# Antibody recognition of a helical surface on a MazG-like protein

The target is an NTP pyrophosphohydrolase MazG-like domain-containing protein, and the binder is an antibody Fv.

Target sequence: MEVKYVQEKLKEMYFKKDSERGVYATFTWLVEEIGELAEALLSNNKDSIEEELADVIAWAFSIANLANIDVEEALRKKYKL

Starting design: VH: QVQLVQSGAEVKKPGSSVKVSCKASGGTFSNLLISWVRQAPGQGLEWMGWILPINGKTNYAQKFQGRVIITADESSNTAYMELNSLKSEDTAVYYCAKLGLFILLGGFFPLSLQFEIWGQGTMVTVSS VL: DIVLTQTPLSLPVSLGDQASISCRSSQSLDEGPGVSLLHWYLQKPGQSPKLLIYKAYRRFSGVPDRFSGSGSGTDFTLKISRVEAEDLGVYFCSQGAEDYPITFGAGTKLELK

Co-folded model of the target and the binder:
């Protein structure tokens, strides 16, 4: 599954709502979700960790879409992939 | 643990006003997003409004706009709900409750508005 | 305003039964990944409501794991895997976000047969 494909699908699902909310409120949701991941890690529940980790990654893509950043290209450039 | 304790039952005449208090303990009052909800006898729940005490911001349900005033007094850790121009259909149990509030870097964000802690309720009876 | 429709309005059970309560919203309650702003409460007879589940599936502190929530978009379900006497009462769904008025479903009464 390509990073670009994931980013495009998440944009289709959430970009309208994310745009209406704005980048700072969207960032705040990302931080809230990181807190949920932290709780899952403390409970040592693998299913919860898997779900919260996916949600954290998805919220990061929401930030990228609002900033008009291609995540695949950003990763390739930064890490010379 | 946060606790919310409300003032006692009231009997009021139509056309009058009622002011119900909600005292918070066991936490930091400025960190509480306080909401008021009522329940008429044998009926469901009806949201009235909320207040964010740290900046005094309020949000009122359209049905109660102009009749309800929600205030907070940080010095006494107490929120108040005043309902004016009472009618017999205002007879209900009035609850205060703490809503979810996300705090980040000194900011206060009502991201998800679930009622986490409830007061015991205050019966207000409006009869002629 | 967002209308929440609960079914059934009355749910007779025997202790130990599995119970399932539905809440349908007039519009999507999805805010983003893993976030649907739908919450569940239990009001036992003569008591204040008590939070069970928030954001569709997250159990509030102290809530037994026999309570589970699921759903997204407009369709949500609360399940009780094994009903106990202390679970009897009226269950309400609610939605709430800063941008909309908070609304409640009409309630589902969980009662003994």
């Amino acid at each position: 599954m390509e990073v670009k494909y994931v980013q495009e699908k998440l944009k289709e699902m959430y970009f309208k709502k994310d745009s209406e909310r704005g980048v700072y409120a969207t960032f705040t949701w990302l931080v809230e979700e990181i807190g949920e991941l932290a709780e899952a890690l403390l409970s040592n529940n693998k299913d919860s960790i898997e779900e919260e980790l996916a949600d954290v990654i998805a919220w990061a893509f929401s930030i990228a879409n609002l900033a008009n950043i291609d995540v695949e290209e950003a990763l390739r450039k930064k890490y010379k992939l | 643990q946060v606790q919310l304790v409300q003032s006692g039952a009231e009997v009021k005449k139509p056309g009058s006003s009622v002011k119900v208090s909600c005292k918070a303990s066991g936490g930091t009052f400025s960190n509480l997003l306080i909401s008021w909800v009522r329940q008429a006898p044998g009926q469901g729940l009806e949201w009235m409004g909320w207040i964010l005490p740290i900046n005094g911001k309020t949000n009122y349900a359209q049905k109660f706009q102009g009749r309800v005033i929600i205030t907070a007094d940080e010095s006494s850790n107490t929120a108040y709900m005043e309902l004016n121009s009472l009618k017999s259909e205002d007879t209900a149990v009035y609850y205060c409750a703490k809503l979810g509030l996300f705090i980040l870097l000194g900011g206060f964000f009502p991201l998800s508005l679930q009622f986490e802690i409830w007061g015991q309720g205050t019966m207000v009876t409006v009869s002629s | 305003d967002i209308v929440l429709t609960q079914t059934p309005l009355s749910l007779p059970v025997s202790l130990g039964d599995q119970a399932s309560i539905s809440c349908r919203s007039s519009q999507s309650l999805d805010e983003g990944p893993g976030v649907s702003l739908l919450h569940w409460y239990l009001q036992k007879p003569g008591q204040s409501p008590k939070l069970l589940i928030y954001k569709a599936y997250r159990r509030f502190s102290g809530v037994p794991d026999r309570f589970s929530g699921s759903g997204s978009g407009t369709d949500f379900t609360l399940k009780i895997s094994r009903v106990e006497a202390e679970d009897l009462g009226v269950y309400f769904c609610s939605q709430g976000a800063e941008d909309y008025p908070i609304t409640f479903g009409a309630g589902t009464k969980l009662e003994l047969k």

Binder residues are marked HC (heavy chain) or LC (light chain) and numbered sequentially along each chain; unmarked residues belong to the target. All structures and binding effects are computed and would need confirmation by experiment.

The starting design lies across the target's helices. In CDR-H3, HC F102, HC L104, HC F109 and HC L111 together cover T28, W29, V31 and E32. In CDR-L1, LC P33 nestles against Y14, A58 and W59, LC V35 and LC L37 meet W29, and LC E31 pairs with K17 and R21. From CDR-L2, LC K55 and LC R58 reach an acidic patch around E36.

Each mutant is compared with the parent, the best design so far, and only an improvement is carried forward.

## 1. HC L111I and LC L37I

With HC L111I and LC L37I, the mutant ranks worse. HC I111 keeps the leucine's partners, but LC I37 only grazes W29, and LC E31 loses its salt bridge to K17. Branching nearer the backbone may fit the tryptophan less well, though either mutation could be responsible.

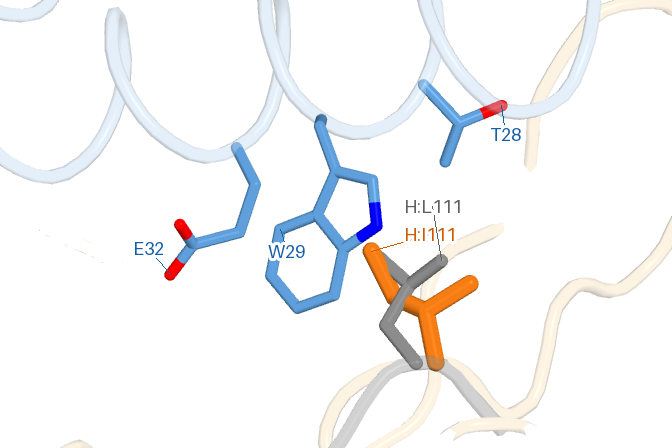
HC L111I beside T28, W29 and E32, with the old side chain gray, the new one orange and target residues blue. Throughout, dashed lines are the polar contacts of just the one model drawn; the text counts only contacts that most of the models share.

## 2. HC G100H and HC L104F

Combining HC G100H with HC L104F is predicted to be helpful, and this mutant becomes the parent. HC F104 trades T28 for F27 while keeping V31, plausibly a favorable pairing of aromatic rings. HC H100 just reaches E32. Elsewhere, LC Y54 and LC Y57 gain hydrogen bonds to E36 and D55 respectively, so some benefit may be indirect.

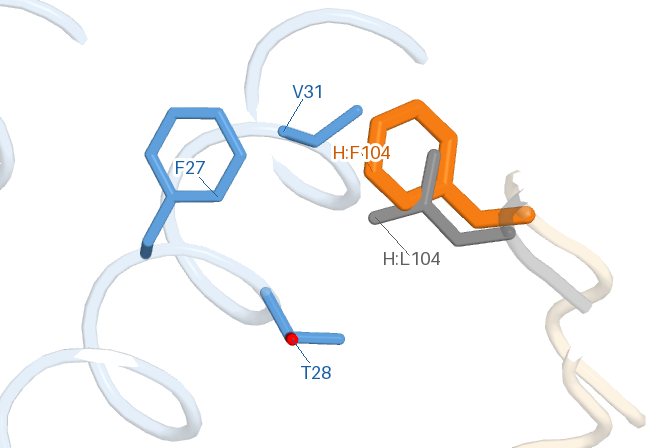
HC L104F with F27, T28 and V31.

## 3. HC F102P and LC G34E

The mutant carrying HC F102P and LC G34E ranks far worse. In the parent, HC F102 covers T28, V31 and E32, and LC G34 lies near D55. The mutant cannot be placed reliably, so explanations are tentative: proline may distort CDR-H3, and glutamate may repel D55.

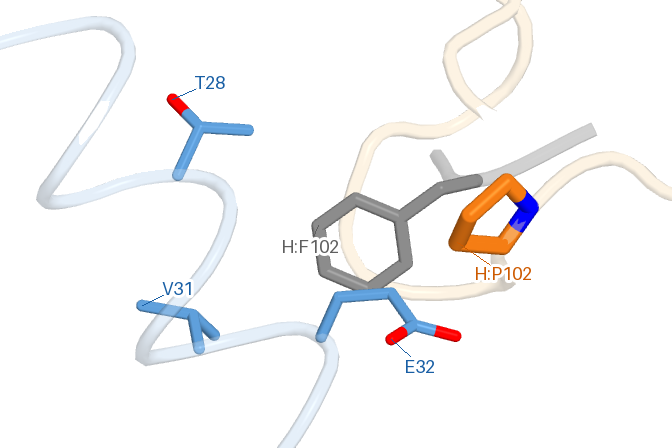
HC F102P laid onto the parent's pose, beside T28, V31 and E32.

## 4. LC V35L and LC R58V

After LC V35L and LC R58V, predicted affinity falls sharply. LC L35 still rests on W29 and W59, but LC V58 cannot make the arginine's salt bridges to E33, E36, E52 and D55. LC Y54 also leaves E36. Removing a positive charge from this acidic cluster is the likelier cause.

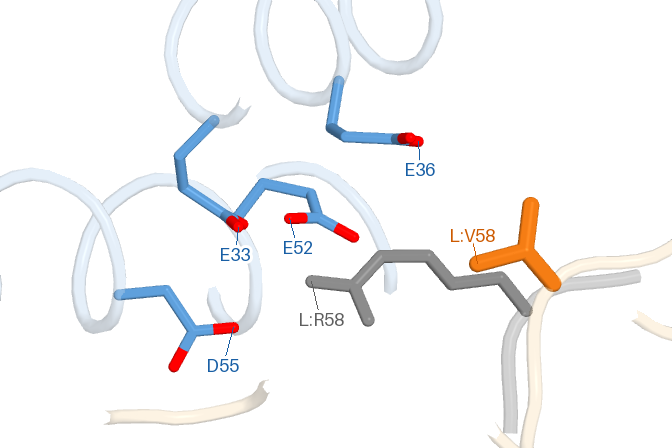
LC R58V facing E33, E36, E52 and D55.

## 5. HC F109H and LC D99G

Together, HC F109H and LC D99G are predicted to be harmless, though no improvement. Histidine lies against T28 as phenylalanine does, suggesting that a more polar ring can serve here. LC position 99, in CDR-L3, has no lasting target contact in either form.

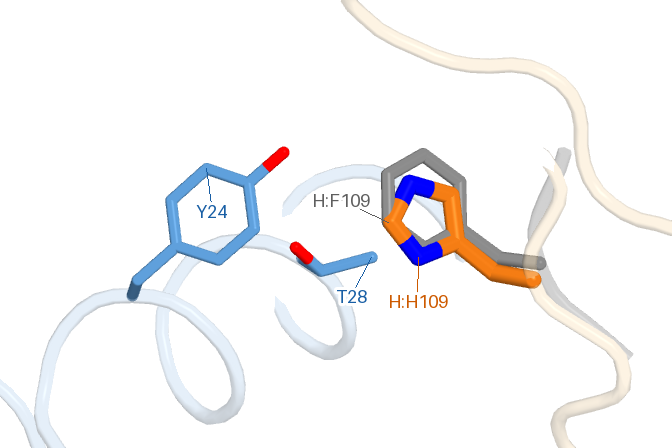
HC F109H near Y24 and T28.

## 6. HC H100Y and HC F104L

Introducing HC H100Y and HC F104L leaves the ranking about the same. HC Y100 turns a marginal contact with E32 into a hydrogen bond, while HC L104 keeps V31 but loses F27. The gain and loss may cancel, or both may be small.

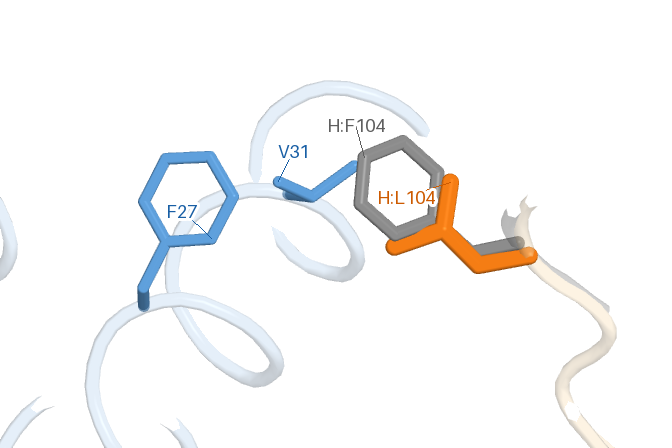
HC F104L beside F27 and V31.

## 7. HC S112D and LC G32N

The pair HC S112D and LC G32N is expected to reduce affinity greatly. In the parent, HC S112 skims W29, and LC G32 skims Y14 and W59. No dependable pose emerges for the mutant. Asparagine may crowd CDR-L1, or aspartate may be unwelcome near an acidic surface.

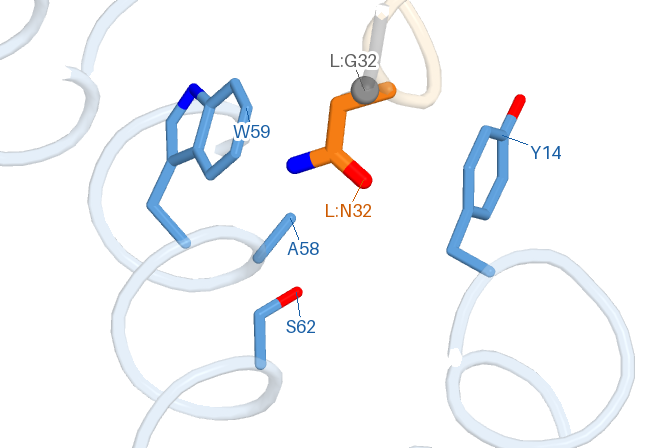
LC G32N with Y14, A58, W59 and S62.

## 8. HC F102Y and LC Y57P

With HC F102Y and LC Y57P, the design underperforms in silico. HC Y102 retains T28 and E32 but loses V31, and LC P57 gives up the hydrogen bond to D55. Either loss could matter, as could proline's constraint on the CDR-L2 backbone.

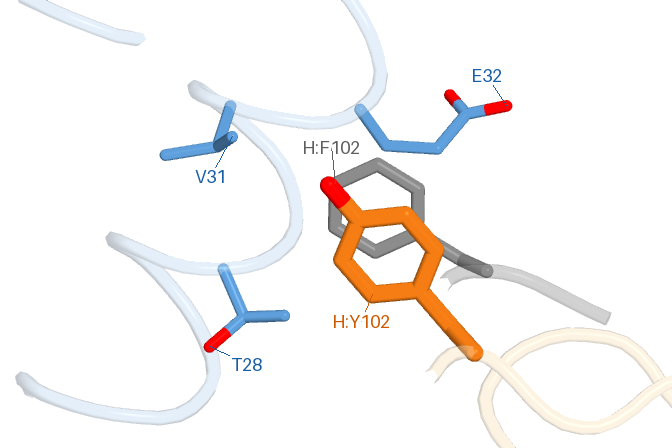
HC F102Y beside T28, V31 and E32.

## 9. HC H100N and LC V35T

HC H100N and LC V35T leave predicted affinity essentially unchanged. HC N100 drops the faint contact with E32, and LC T35 keeps W29 but not W59. Threonine resembles valine in shape, which may explain the tolerance.

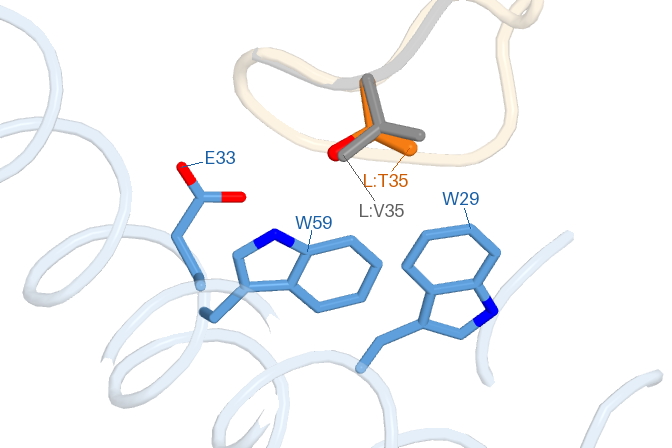
LC V35T among W29, E33 and W59.

## 10. HC H100N and HC F104Y

Pairing HC H100N with HC F104Y is predicted to be neutral. HC N100 again makes no lasting contact, while HC Y104 preserves the packing against F27 and V31. This site appears to accept a hydroxyl on the ring.

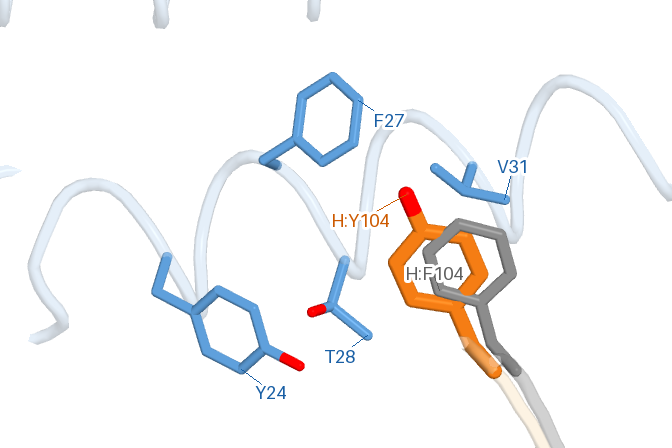
HC F104Y with Y24, F27, T28 and V31.

## 11. HC F102W and LC G32A

HC F102W with LC G32A is predicted to be very harmful. Both enlarge a residue at the interface, the first over T28, V31 and E32, the second beside Y14 and W59. Crowding is plausible, but the modelled pose is too uncertain to show it.

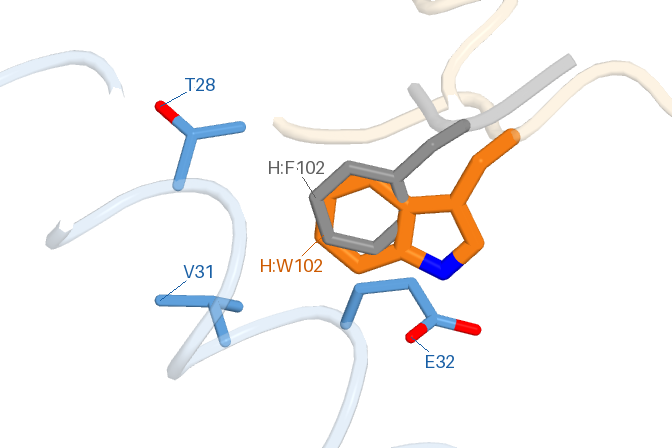
HC F102W with T28, V31 and E32.

## 12. LC V35T and LC S36T

The mutant with LC V35T and LC S36T ranks about level with the parent. LC T35 keeps W29 and W59 and adds a hydrogen bond to E33, while LC T36, like the serine, stays off the target. LC L37 loses its packing on W29, perhaps offsetting the new bond.

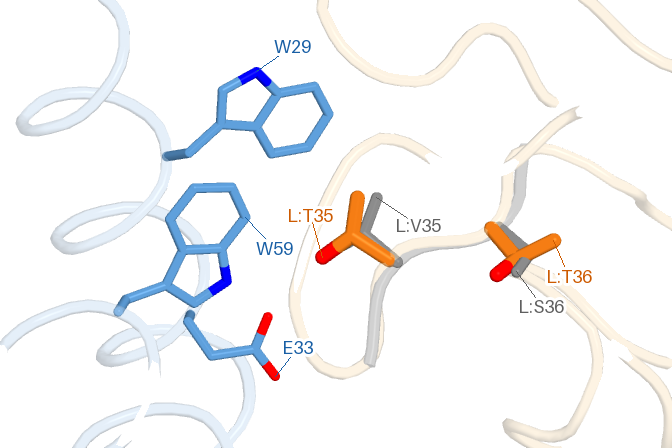
LC V35T and LC S36T with W29, E33 and W59.

## 13. HC F102G and LC Y57G

With HC F102G and LC Y57G, predicted affinity falls. HC G102 retains only a trace of contact with E32, LC G57 loses the bond to D55, and HC F104 slips off F27. New hydrogen bonds from HC H100 to E32 and LC D30 to K17 apparently cannot make up for the missing rings.

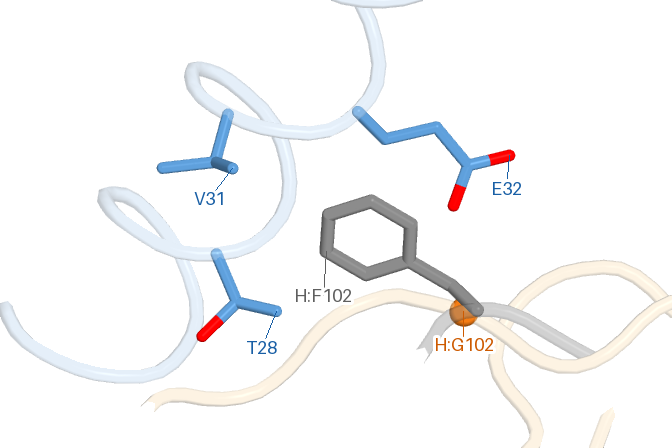
HC F102G beside T28, V31 and E32.

## 14. HC F102L and LC V35T

The combination of HC F102L and LC V35T outperforms the parent in silico and replaces it. HC L102 keeps V31 and E32 but not T28, and LC T35 keeps W29 but not W59. HC H100 now packs against E32 and hydrogen-bonds to it. Since LC V35T appears in earlier neutral mutants, leucine is the likelier contributor, perhaps by making room for the histidine.

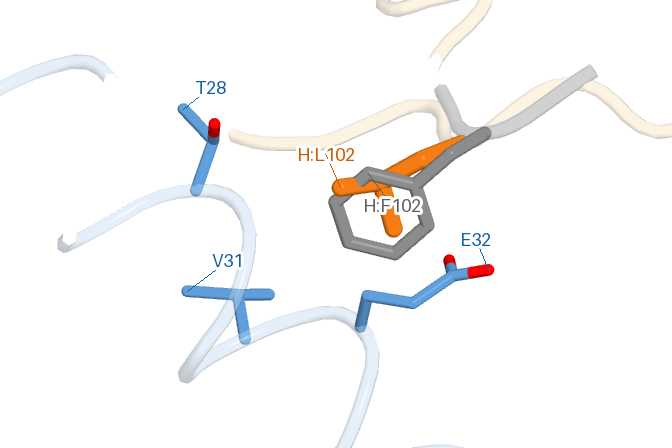
HC F102L beside T28, V31 and E32.

## 15. HC L111N and LC D99G

HC L111N and LC D99G are expected to have little effect on affinity. Where leucine packs against T28 and W29, HC N111 keeps W29 and hydrogen-bonds to T28 and E32. LC K55 loses its salt bridge to E32, possibly balancing that gain. LC G99 remains uninvolved.

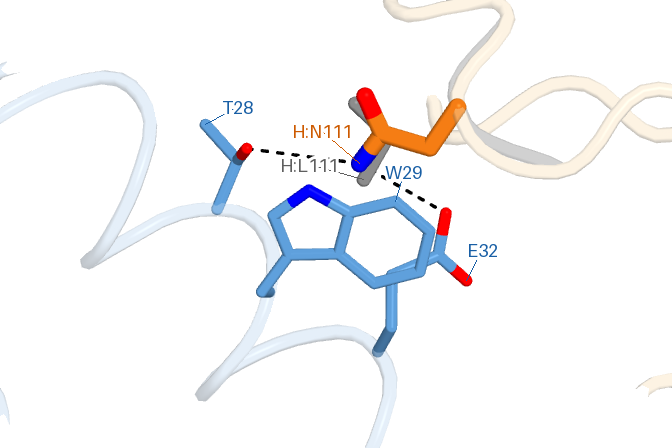
HC L111N with T28, W29 and E32.

## 16. HC L105G and HC L111N

When HC L105G accompanies HC L111N, predicted affinity rises, and both pass into the parent. HC N111 again bonds to T28 and E32, now packing against E32 as well as W29, and LC K55 again releases E32. HC position 105 has no stable contact before or after, so contacts do little to explain the difference from mutant 15. Glycine may help the loop settle.

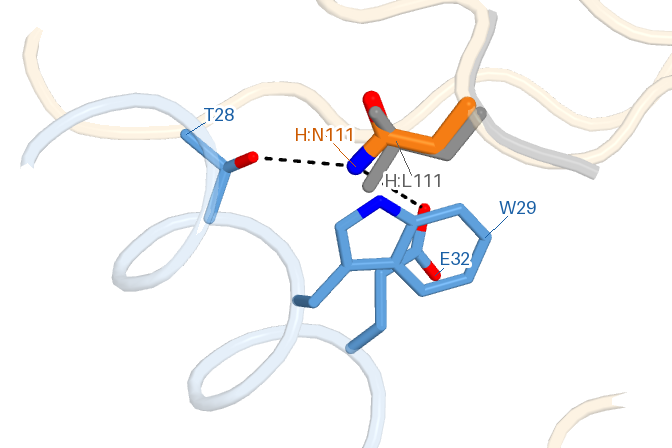
HC L111N beside T28, W29 and E32.

## 17. HC L102F and LC Y54G

The mutant bearing HC L102F and LC Y54G ranks far worse. Phenylalanine meets T28, V31 and E32, as leucine does in this parent. Glycine removes the framework tyrosine's hydrogen bond and packing with E36, a likely cost. HC H100 also stops packing against E32, so the reversion may contribute.

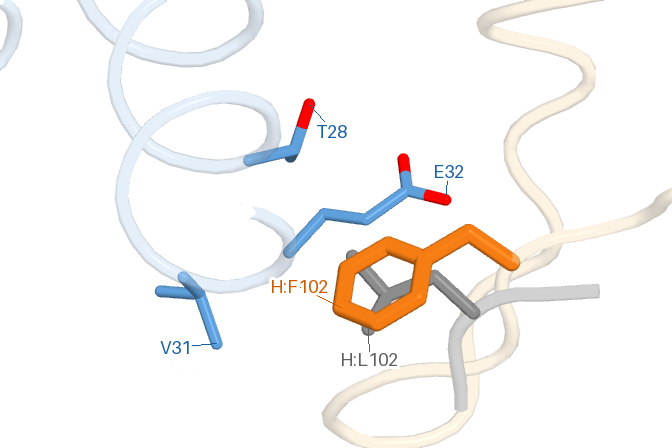
HC L102F with T28, V31 and E32.

## 18. HC N111G and LC R59L

HC N111G together with LC R59L is predicted to be harmful. HC G111 loses the hydrogen bonds to T28 and E32 and scarcely reaches W29, while HC H100 loses packing with E32. LC position 59 has no lasting contact either way, which points toward the missing asparagine, although the lost positive charge could matter too.

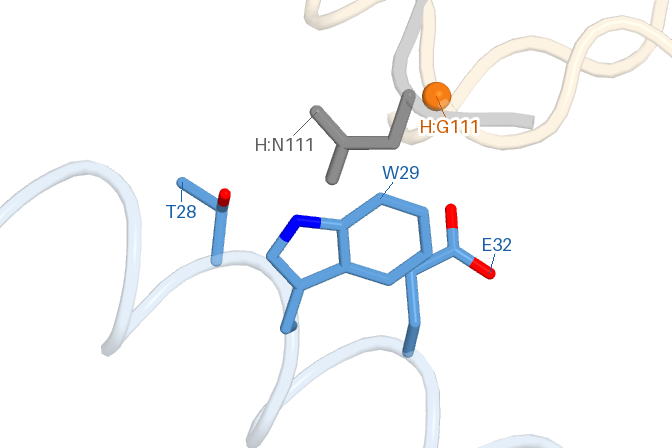
HC N111G beside T28, W29 and E32.

## The final design

Mutant 16 is the best overall, ranking far better than the start, with a confidently predicted interface. It carries HC G100H, HC F102L, HC L104F, HC L105G, HC L111N and LC V35T.

Final sequence: VH: QVQLVQSGAEVKKPGSSVKVSCKASGGTFSNLLISWVRQAPGQGLEWMGWILPINGKTNYAQKFQGRVIITADESSNTAYMELNSLKSEDTAVYYCAKLHLLIFGGGFFPNSLQFEIWGQGTMVTVSS VL: DIVLTQTPLSLPVSLGDQASISCRSSQSLDEGPGTSLLHWYLQKPGQSPKLLIYKAYRRFSGVPDRFSGSGSGTDFTLKISRVEAEDLGVYFCSQGAEDYPITFGAGTKLELK

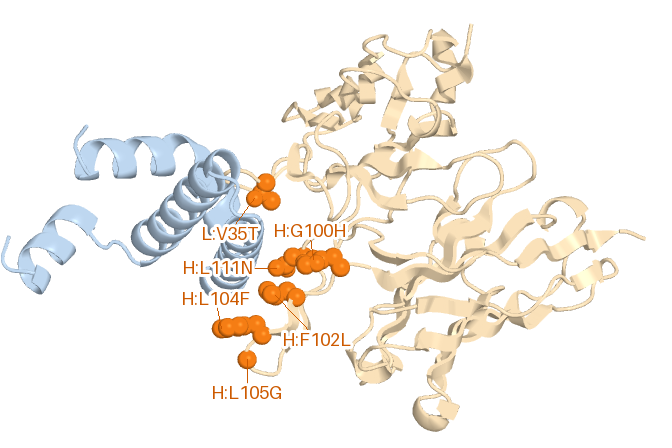
The final complex, with the target pale blue, the binder pale orange and side chains that differ from the start as orange spheres.

## What this target wants from a binder

Because the mutations come in pairs, preferences at single positions are inferences. Over F27, T28 and V31, the predictions favor nonpolar packing: leucine at HC 102 and aromatic rings at HC 104 and HC 109, where some variation is tolerated. Around E32 they favor hydrogen-bonding side chains, HC H100 and HC N111, the latter accompanied by HC G105.

At the acidic patch, they favor the positive charge of LC R58, supported by LC Y54 on E36 and LC Y57 on D55. Against W29 and W59, the best designs keep LC P33 and LC L37, with valine or threonine at LC 35.

The predictions argue against combinations that enlarge LC G32, put acids at LC 34 or HC 112, place proline, glycine or a larger ring at HC 102, or strip away the side chains that engage the acidic patch.